Researcher: The only tryptophan in our target, the Roseovarius transcriptional repressor MprA, lies in a largely helical site that mixes hydrophobic side chains with arginines.

The target sequence: MLDDFQLTVQEWRALAVLDFLGDAPLYILAQRAGIQKSQTSRLIADLSKRGYIQRKRHPSDKRSTLLSLTETGADLVQQILTQSRIRNRKMLDGLSDEERVQLMALLGKAINSSFRYLEELKQDDTDTYEETTEPASFFEEL

The starting 63-residue minibinder: MNFRGIGYLPDEEGKELLLSAIKYLTKAYEEAKESGDKERLKEVREEIDEVIYNAIIMLENLL

Folding the sequences together gives this model.
């Protein structure tokens, strides 16, 4: 699916995160999207050249740059999310309503357990794990 | 509640929003089922599918 839009998983993640946050400094976008510092400038420059992201001057600190989606970038995010929603509904067609509720509840438990584990790792004298740039997700095999 | 893209923010705020949606939709499903309101059941199912999608993404992005 992302191949139809000529986006890598990291490019998509950056656009999706920026859509959720709104205008954000470069370091915040990189942190929230899990982009390694060494790759951030190249990835942002490419997305800007393609017309999806624009730079704005920070209103209170002119040394800082804010990133935002352009109108074209926001439209692209909308298209991708709409296609993802359609595909997700088709993939769930085999489930009853009760099975959907059960699956949703089980996913909630797994999320809760995952956050507790990450908090326990912070108590062991290390910061949270830095998410490495993930290779193409196993969902891309589908 | 609009959950589009929340699965890509695996932090405390994203978690709280998603877990709150799960609790709300679990109750909404039970209420719609008991009332027999077929239109409401369809609406709730569609919202559950959206939450399932974002929950899967969030788990994938936590590590």
């Amino acid at each position: 699916m992302l191949d139809d839009f000529q986006l890598t998983v990291q490019e998509w993640r950056a656009l999706a995160v920026l859509d959720f946050l709104g205008d954000a400094p470069l370091y915040i976008l990189a942190q929230r999207a899990g982009i390694q510092k060494s790759q951030t400038s190249r990835l942002i420059a490419d997305l800007s050249k393609r017309g999806y992201i624009q730079r704005k001057r920070h209103p209170s600190d002119k040394r800082s740059t804010l990133l935002s989606l352009t109108e074209t970038g926001a439209d692209l995010v909308q298209q991708i999310l709409t296609q993802s929603r359609i595909r997700n509904r088709k993939m769930l067609d085999g489930l009853s309503d009760e099975e959907r509720v059960q699956l949703m509840a089980l996913l909630g438990k797994a999320i809760n357990s995952s956050f507790r584990y990450l908090e326990e790792l912070k108590q062991d004298d290390t910061d949270t794990y830095e998410e490495t740039t993930e290779p193409a997700s196993f969902f891309e095999e589908l | 509640m609009n959950f589009r893209g929340i699965g890509y923010l695996p932090d405390e705020e994203g978690k709280e929003l998603l877990l709150s949606a799960i609790k709300y939709l679990t109750k909404a499903y039970e209420e719609a089922k008991e009332s027999g309101d077929k239109e409401r059941l369809k609406e709730v199912r569609e919202e559950i599918d959206e939450v399932i999608y974002n929950a899967i993404i969030m788990l994938e992005n936590l590590l």

Modeller: All structures and binding outcomes here are computed, and none is measured. Replacements are always in the binder, and the residues they contact belong to the target.

Researcher: What does p.Arg4Met/p.Glu50Asp do? In helix 1, Arg4 hydrogen-bonds to target Gln78 and touches Leu81, close to Arg85. In helix 3, Glu50 forms a salt bridge with Arg85.

Modeller: Computed binding goes up, making this the running best. Met4 lies against target Leu81, Ser84 and Arg85, while Asp50 pairs with both Arg85 and Arg89. Removing a positive charge beside these arginines may help, as may the added bridge.

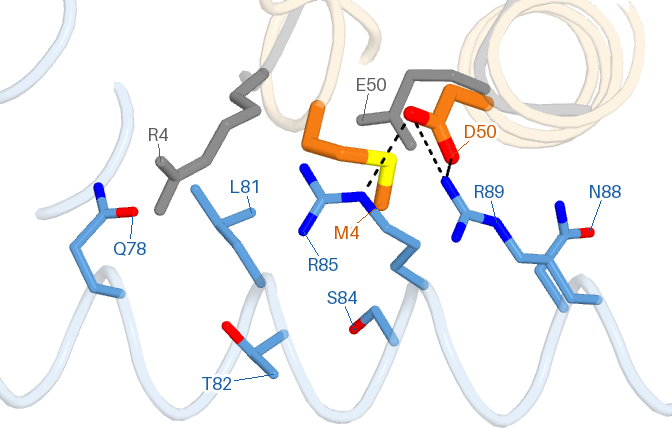
Replacements p.Arg4Met/p.Glu50Asp near target Arg85 and Arg89, with old side chains gray, new ones orange and target residues blue. Here and below, any dashes link polar atoms that lie close in one sampled model; the text follows the consensus of the predictions, so the two can differ.

Researcher: And p.Gly5Glu/p.Tyr8Asn/p.Pro10Ile? Gly5 has no steady partner, Tyr8 hydrogen-bonds to target Trp12 and touches Ala16, and Pro10, in the following loop, grazes Phe115.

Modeller: This ranks better, and all three carry forward. Glu5 reaches target Asp19, Phe20 and Leu81, and Asn8 meets Arg13 and Ala16. Ile10 fits against Arg13, Ala33 and Gly34, with a backbone-to-backbone hydrogen bond to Arg32. Unlike proline, isoleucine has a backbone NH to donate, which may help anchor the loop.

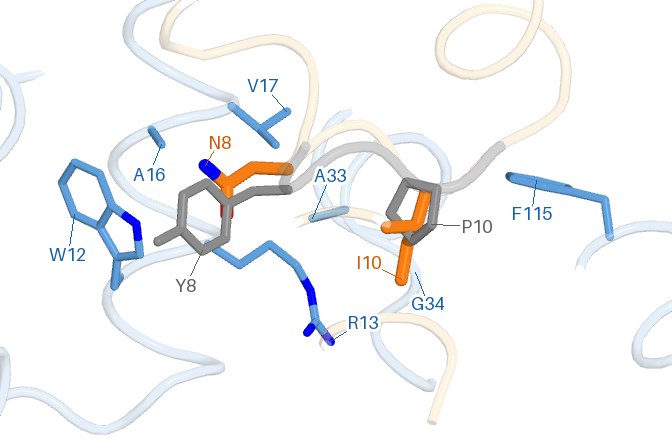
Replacements p.Tyr8Asn/p.Pro10Ile near target Trp12, Arg13 and Ala33.

Researcher: What about p.Leu9Arg/p.Asp49Glu? Leu9, in the loop, rests on target Val17, Phe20 and Arg32. Asp49, in helix 3, salt-bridges Arg100, touches Arg89 and Leu92, and has a backbone hydrogen bond with Asn88.

Modeller: Computed binding goes down sharply. Arg9 retains only target Phe20, and Glu49 keeps the bridge but loses Arg89. A positive charge probably suits the patch beside Arg32 poorly, though the longer acid may also cost something.

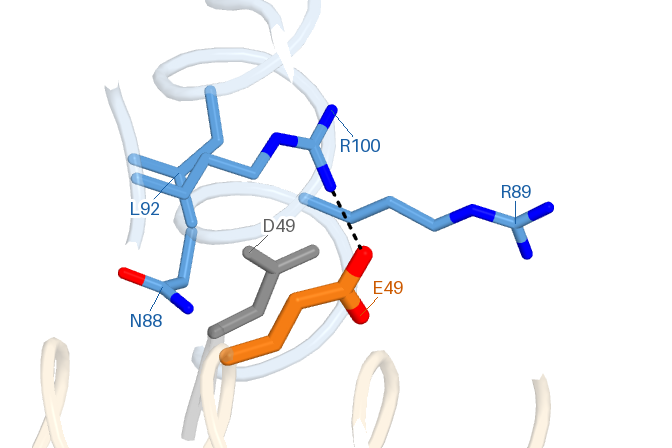
Replacement p.Asp49Glu near target Arg89 and Arg100.

Researcher: How does p.Asn2Pro/p.Glu60His fare? Asn2 only brushes target Arg85, and Glu60, late in helix 3, has no lasting contact.

Modeller: It ranks about the same, so the running best stays. Pro2 and His60 remain just as peripheral, which probably explains why.

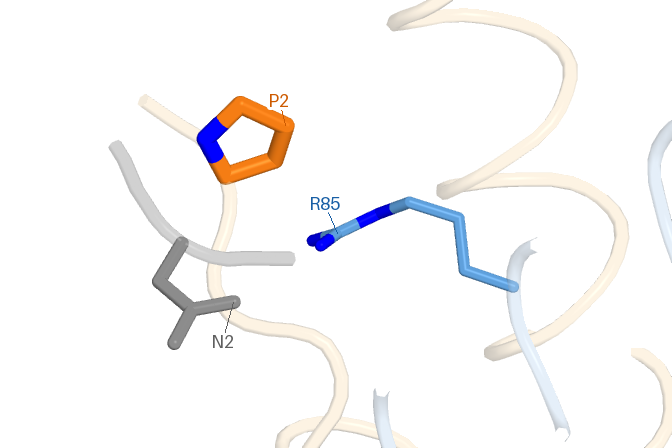
Replacement p.Asn2Pro near target Arg85.

Researcher: Take p.Asp49Asn/p.Ile52Tyr. Asp49 pairs with target Arg100, and Ile52, a helical turn along, sits among Leu92, Arg100, Leu103, Met104 and Leu107.

Modeller: The design ranks far worse. Asn49 offers target Arg100 a hydrogen bond in place of the salt bridge, and Tyr52 loses Arg100 and Met104. Both the missing charge and a bulky ring in an aliphatic cluster are plausible causes.

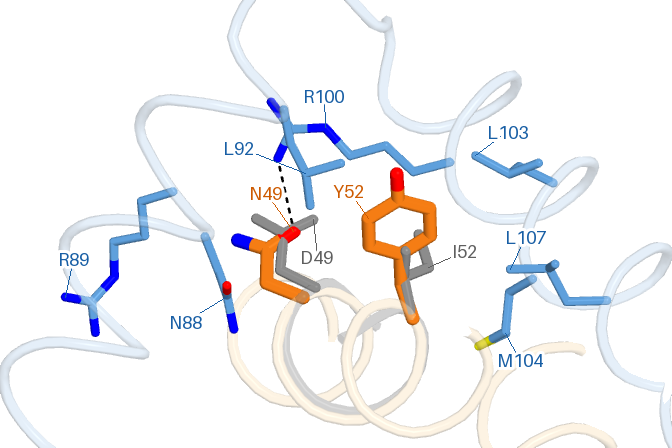
Replacements p.Asp49Asn/p.Ile52Tyr near target Leu92, Arg100 and Met104.

Researcher: And p.Leu9Ala/p.Ile10Met? Leu9 covers target Val17, Phe20 and Arg32, while Ile10 covers Arg13, Ala33 and Gly34.

Modeller: Computed binding goes down. Ala9 hardly reaches the target, and Met10 keeps the backbone bond but gives up Arg13. The loop seems to need fuller packing than this pair supplies.

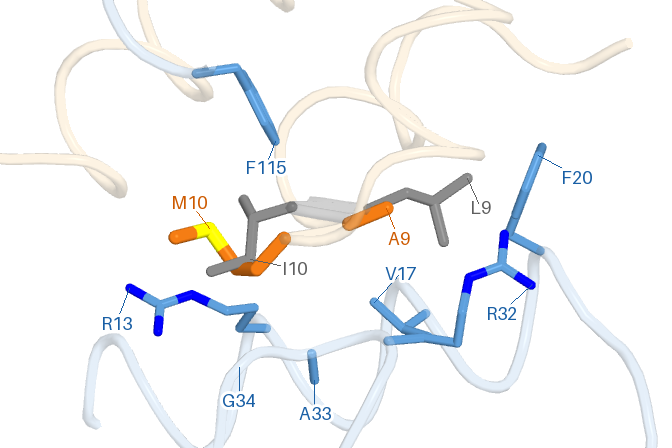
Replacements p.Leu9Ala/p.Ile10Met near target Arg13, Val17 and Phe20.

Researcher: What follows from p.Asp11Tyr/p.Lys15Glu/p.Asp49Met? The two aspartates pair with target Arg32 and Arg100 respectively, and Lys15, in helix 2, leans on Phe115.

Modeller: It ranks worse. Tyr11 hydrogen-bonds to target Arg32, Glu15 still meets Phe115, and Met49 keeps the old neighbours. Both salt bridges are gone, however, suggesting that contact alone cannot replace charge pairing.

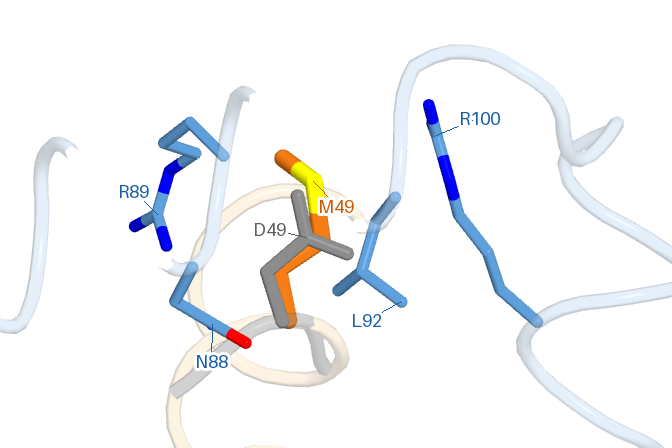
Replacement p.Asp49Met near target Leu92 and Arg100.

Researcher: Consider p.Leu9Ser/p.Glu12Leu/p.Asp50Tyr. Leu9 occupies the patch around target Phe20, Glu12 skims Phe115, and Asp50 bridges Arg85 and Arg89.

Modeller: Computed binding goes down a long way. Leu12 settles on target Phe115, but Ser9 only grazes Arg32 and Tyr50 scarcely reaches Asn88. One new hydrophobic contact apparently cannot repay the lost loop packing and bridges.

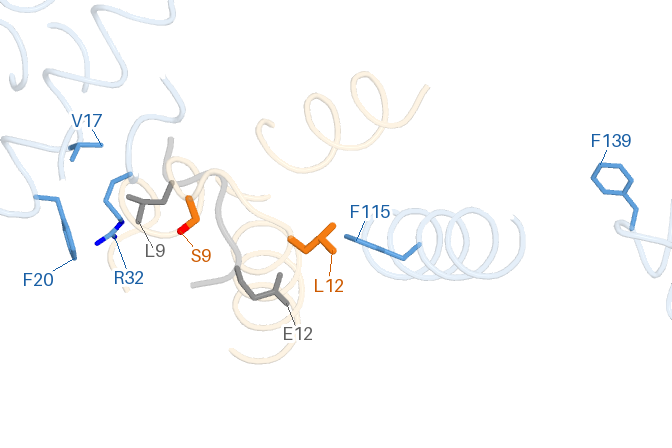
Replacements p.Leu9Ser/p.Glu12Leu near target Phe20, Arg32 and Phe115.

Researcher: What of p.Glu5Ile/p.Ile22Tyr/p.Leu59Gly, one in each helix? Glu5 touches target Asp19, Phe20 and Leu81, Ile22 touches Met104, and Leu59 touches Ala110 and Ile111.

Modeller: This step ranks worse. Ile5 adds target Ala16 and Tyr22 adds Ala105, but Gly59 nearly loses contact, and binder Ile10 loses its backbone bond. Glycine removes packing and tends to destabilize helices, making it a likely contributor.

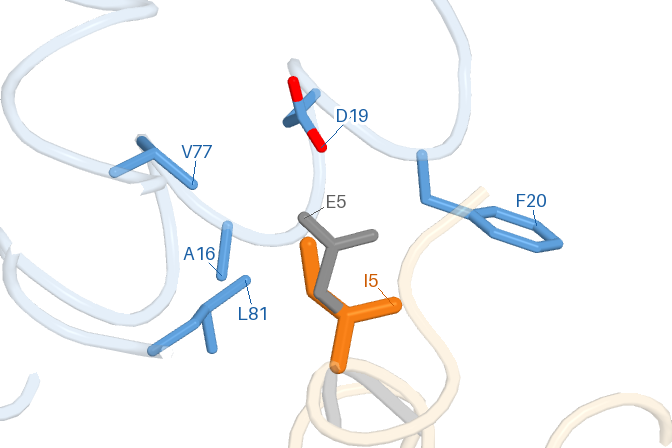
Replacement p.Glu5Ile near target Ala16, Asp19 and Phe20.

Researcher: And p.Leu9Gln/p.Leu19Phe/p.Ile56Val? Binder Leu9 meets target Val17, Phe20 and Arg32, binder Leu19 lies over Gly108, and Ile56 touches Leu107.

Modeller: Computed binding goes down. Gln9 keeps target Phe20 and hydrogen-bonds to Arg32, but leaves Val17. Phe19 adds Ile111 and Asn112, and Val56 holds Leu107. Polarity at position 9 may outweigh the added contacts.

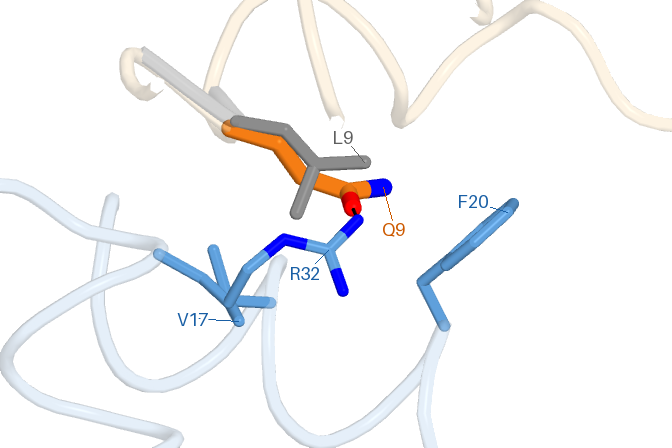
Replacement p.Leu9Gln near target Val17, Phe20 and Arg32.

Researcher: How about p.Met4Ala/p.Glu5Leu/p.Leu9Met? Met4 now rests on target Ser84 and Arg85, while Glu5 and Leu9 share Phe20.

Modeller: The combination ranks worse. Ala4 merely brushes target Leu81, Leu5 adds Trp12 and Ala16, and Met9 touches only Phe20. Thinner packing at positions 4 and 9 could be responsible, but their effects are not separated.

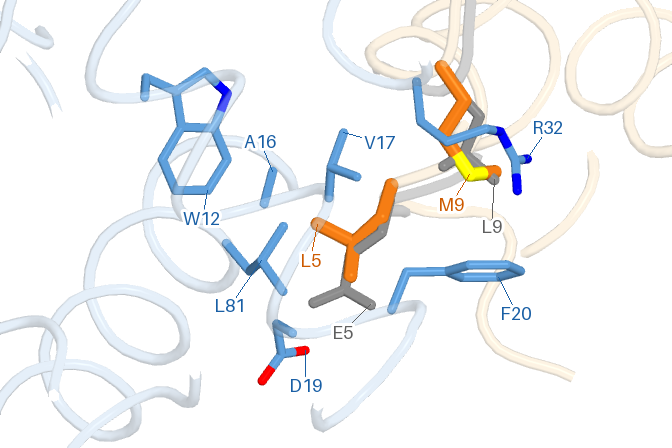
Replacements p.Glu5Leu/p.Leu9Met near target Trp12, Val17 and Phe20.

Researcher: What happens with p.Glu5Lys/p.Ile10Val/p.Leu17Ala? Glu5 sits by the like-charged target Asp19, Ile10 spans Arg13, Ala33 and Gly34, and binder Leu17 grazes Phe20.

Modeller: Computed binding goes down, even though Lys5 forms a salt bridge with target Asp19. Val10 loses Arg13 and Gly34, and Ala17 has no steady partner. The smaller side chains may cost more than the bridge returns.

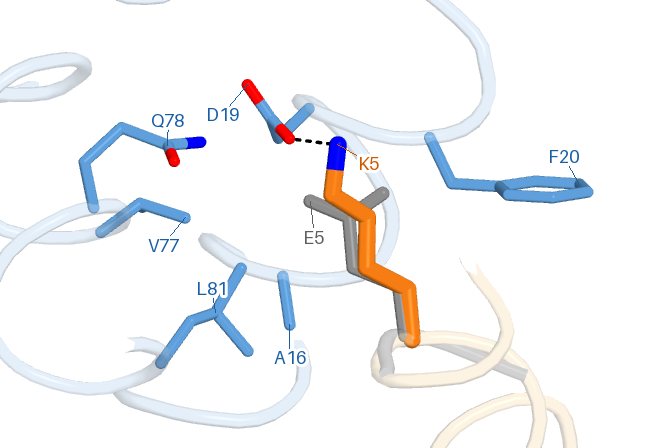
Replacement p.Glu5Lys near target Asp19 and Phe20.

Researcher: And p.Leu9Met/p.Glu13Lys/p.Ile57Val? Leu9 contacts target Val17, Phe20 and Arg32, binder Glu13 salt-bridges Arg32, and Ile57 makes no stable contact.

Modeller: This ranks better and becomes the running best. Met9 keeps all three partners here, Lys13 touches target Arg32 without the bridge, and Val57 stays clear. Binder Glu5 gains Ala16, and binder Ile6 gains Phe20. Helix 1 may sit more snugly, but the contacts do not clearly explain the gain.

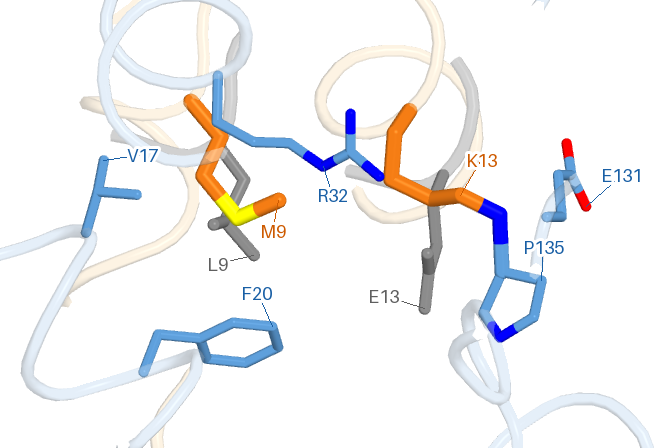
Replacements p.Leu9Met/p.Glu13Lys near target Val17, Phe20 and Arg32.

Researcher: Take p.Asp11Glu/p.Asp49Gly/p.Val51Ile. The aspartates bridge target Arg32 and Arg100, and Val51 lies against Met104.

Modeller: Computed binding goes down steeply. Glu11 keeps its bridge and now touches target Phe20 and Phe115, while Ile51 holds Met104. Gly49 retains only the backbone bond with Asn88. Losing the Arg100 bridge and loosening helix 3 is a plausible explanation.

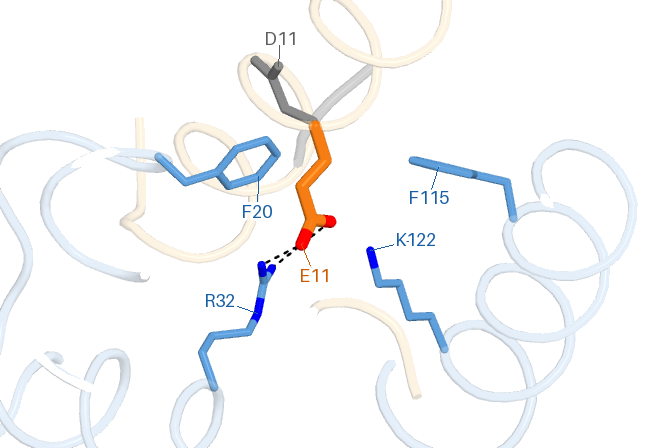
Replacement p.Asp11Glu near target Phe20, Arg32 and Phe115, with the old binder laid onto the new pose.

Researcher: What does p.Met4Trp/p.Glu5Phe do? Met4 contacts target Ser84 and Arg85, and Glu5 contacts Ala16, Asp19, Phe20 and Leu81.

Modeller: The pair ranks worse. Trp4 meets target Leu81 and Arg85, while Phe5 keeps only Phe20, which binder Ile6 loses. Two adjacent rings may be too bulky for helix 1 to seat well.

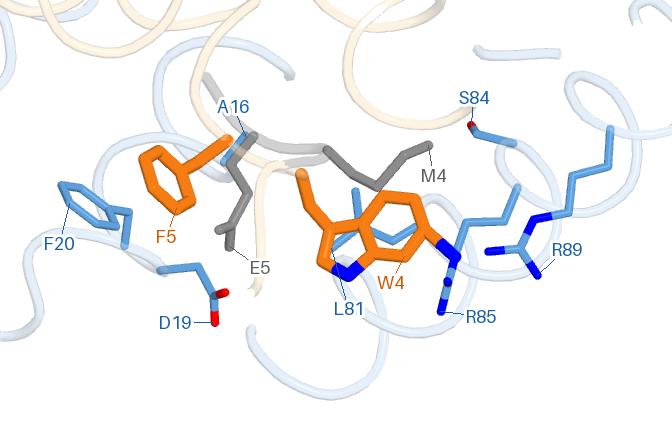
Replacements p.Met4Trp/p.Glu5Phe near target Phe20, Leu81 and Arg85.

Researcher: And p.Phe3Tyr/p.Glu5Leu/p.Met58Arg? Phe3 has no regular partner, Glu5 has those same neighbours, and Met58, in helix 3, rests on target Ile111 and Phe115.

Modeller: Computed binding goes down. Tyr3 stays free and Leu5 keeps the existing contacts, but binder Arg58 and Leu62 both lose target Phe115. That hydrophobic surface probably accommodates a charge poorly.

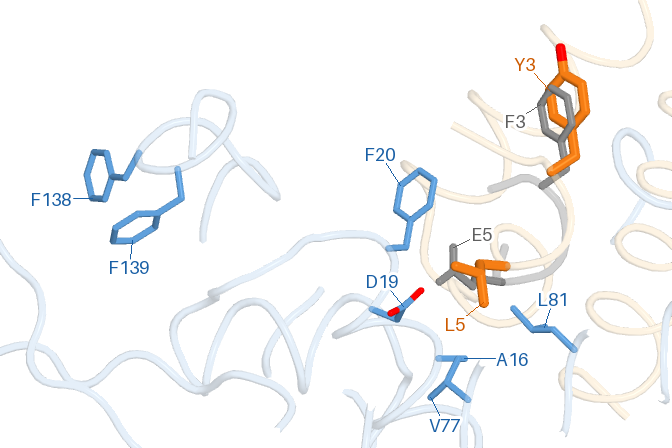
Replacements p.Phe3Tyr/p.Glu5Leu with target Asp19, Phe20 and Leu81.

Researcher: Consider p.Glu5Tyr/p.Asn8Gln/p.Lys15Arg. Glu5 lies by target Asp19 and Phe20, Asn8 by Arg13 and Ala16, and Lys15 by Phe115.

Modeller: It ranks worse despite new hydrogen bonds from Tyr5 to target Asp19 and Gln78, and from Arg15 to Asn112. Gln8 also adds Trp12. However, binder Ile6 loses Phe20 and binder Met9 loses Val17, so the larger residues may displace useful packing.

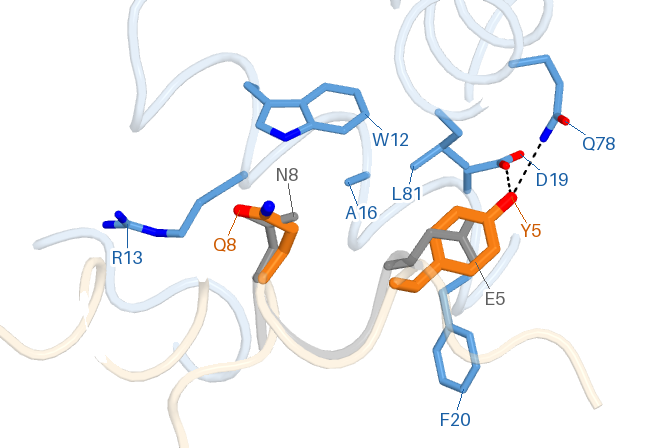
Replacements p.Glu5Tyr/p.Asn8Gln near target Trp12, Asp19 and Gln78.

Researcher: How does p.Asp49Leu/p.Ile52Val fare? Asp49 bridges target Arg100, which Ile52 touches along with Leu92, Leu103, Met104 and Leu107.

Modeller: Computed binding goes down. Leu49 preserves the packing but cannot form the bridge, and the shorter Val52 loses target Arg100 and Leu107. Charge and reach probably both matter here.

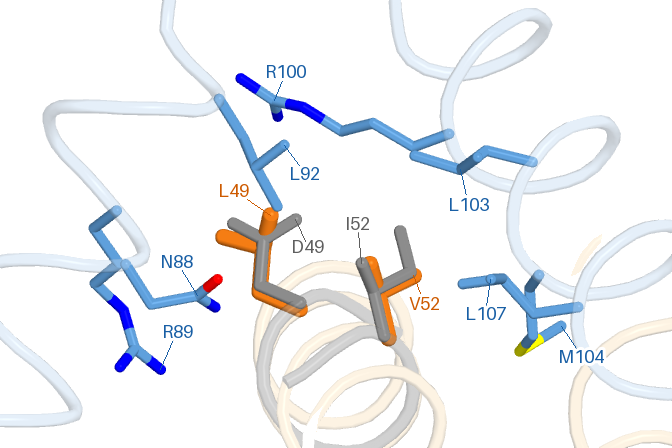
Replacements p.Asp49Leu/p.Ile52Val near target Leu92, Arg100 and Leu107.

Researcher: Which design is best overall?

Modeller: The one carrying p.Arg4Met/p.Gly5Glu/p.Tyr8Asn/p.Leu9Met/p.Pro10Ile/p.Glu13Lys/p.Glu50Asp/p.Ile57Val. It ranks far better than the start, and its predicted interface is confident.

Its sequence: MNFMEIGNMIDEKGKELLLSAIKYLTKAYEEAKESGDKERLKEVREEIDDVIYNAIVMLENLL

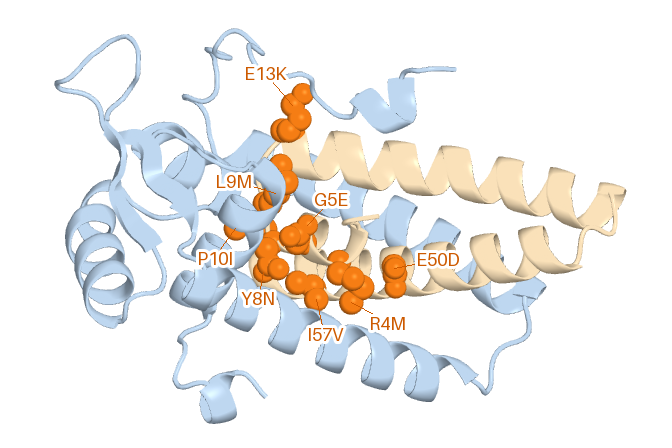
The whole final complex, with the target pale blue, the binder pale orange and side chains that differ from the start as orange spheres.

Researcher: What does this target want from a binder?

Modeller: The replacements come in groups, so individual preferences are inferred. The predictions favor aspartates facing the target's arginines: binder Asp49 with Arg100, Asp50 with Arg85 and Arg89, and Asp11 with Arg32. Every step replacing Asp49 ranks worse, even with glutamate.

They also favor medium-sized hydrophobic side chains. Binder Ile52 fills the cluster around target Leu103 and Met104, while Met58 and Leu59 cover target Ile111. In the binder's loop, leucine or methionine at position 9 suits target Val17 and Phe20, and Ile10 adds packing and a backbone bond. In helix 1, the favored pair is Met4 with Glu5, despite the nearby target Asp19.

The predictions disfavor small or polar residues at binder position 9, neutralizing those aspartates, glycine on the contact face of helix 3, arginine at 58, and paired aromatics at 4 and 5. They also suggest avoiding new hydrogen bonds or salt bridges that come at the expense of existing packing.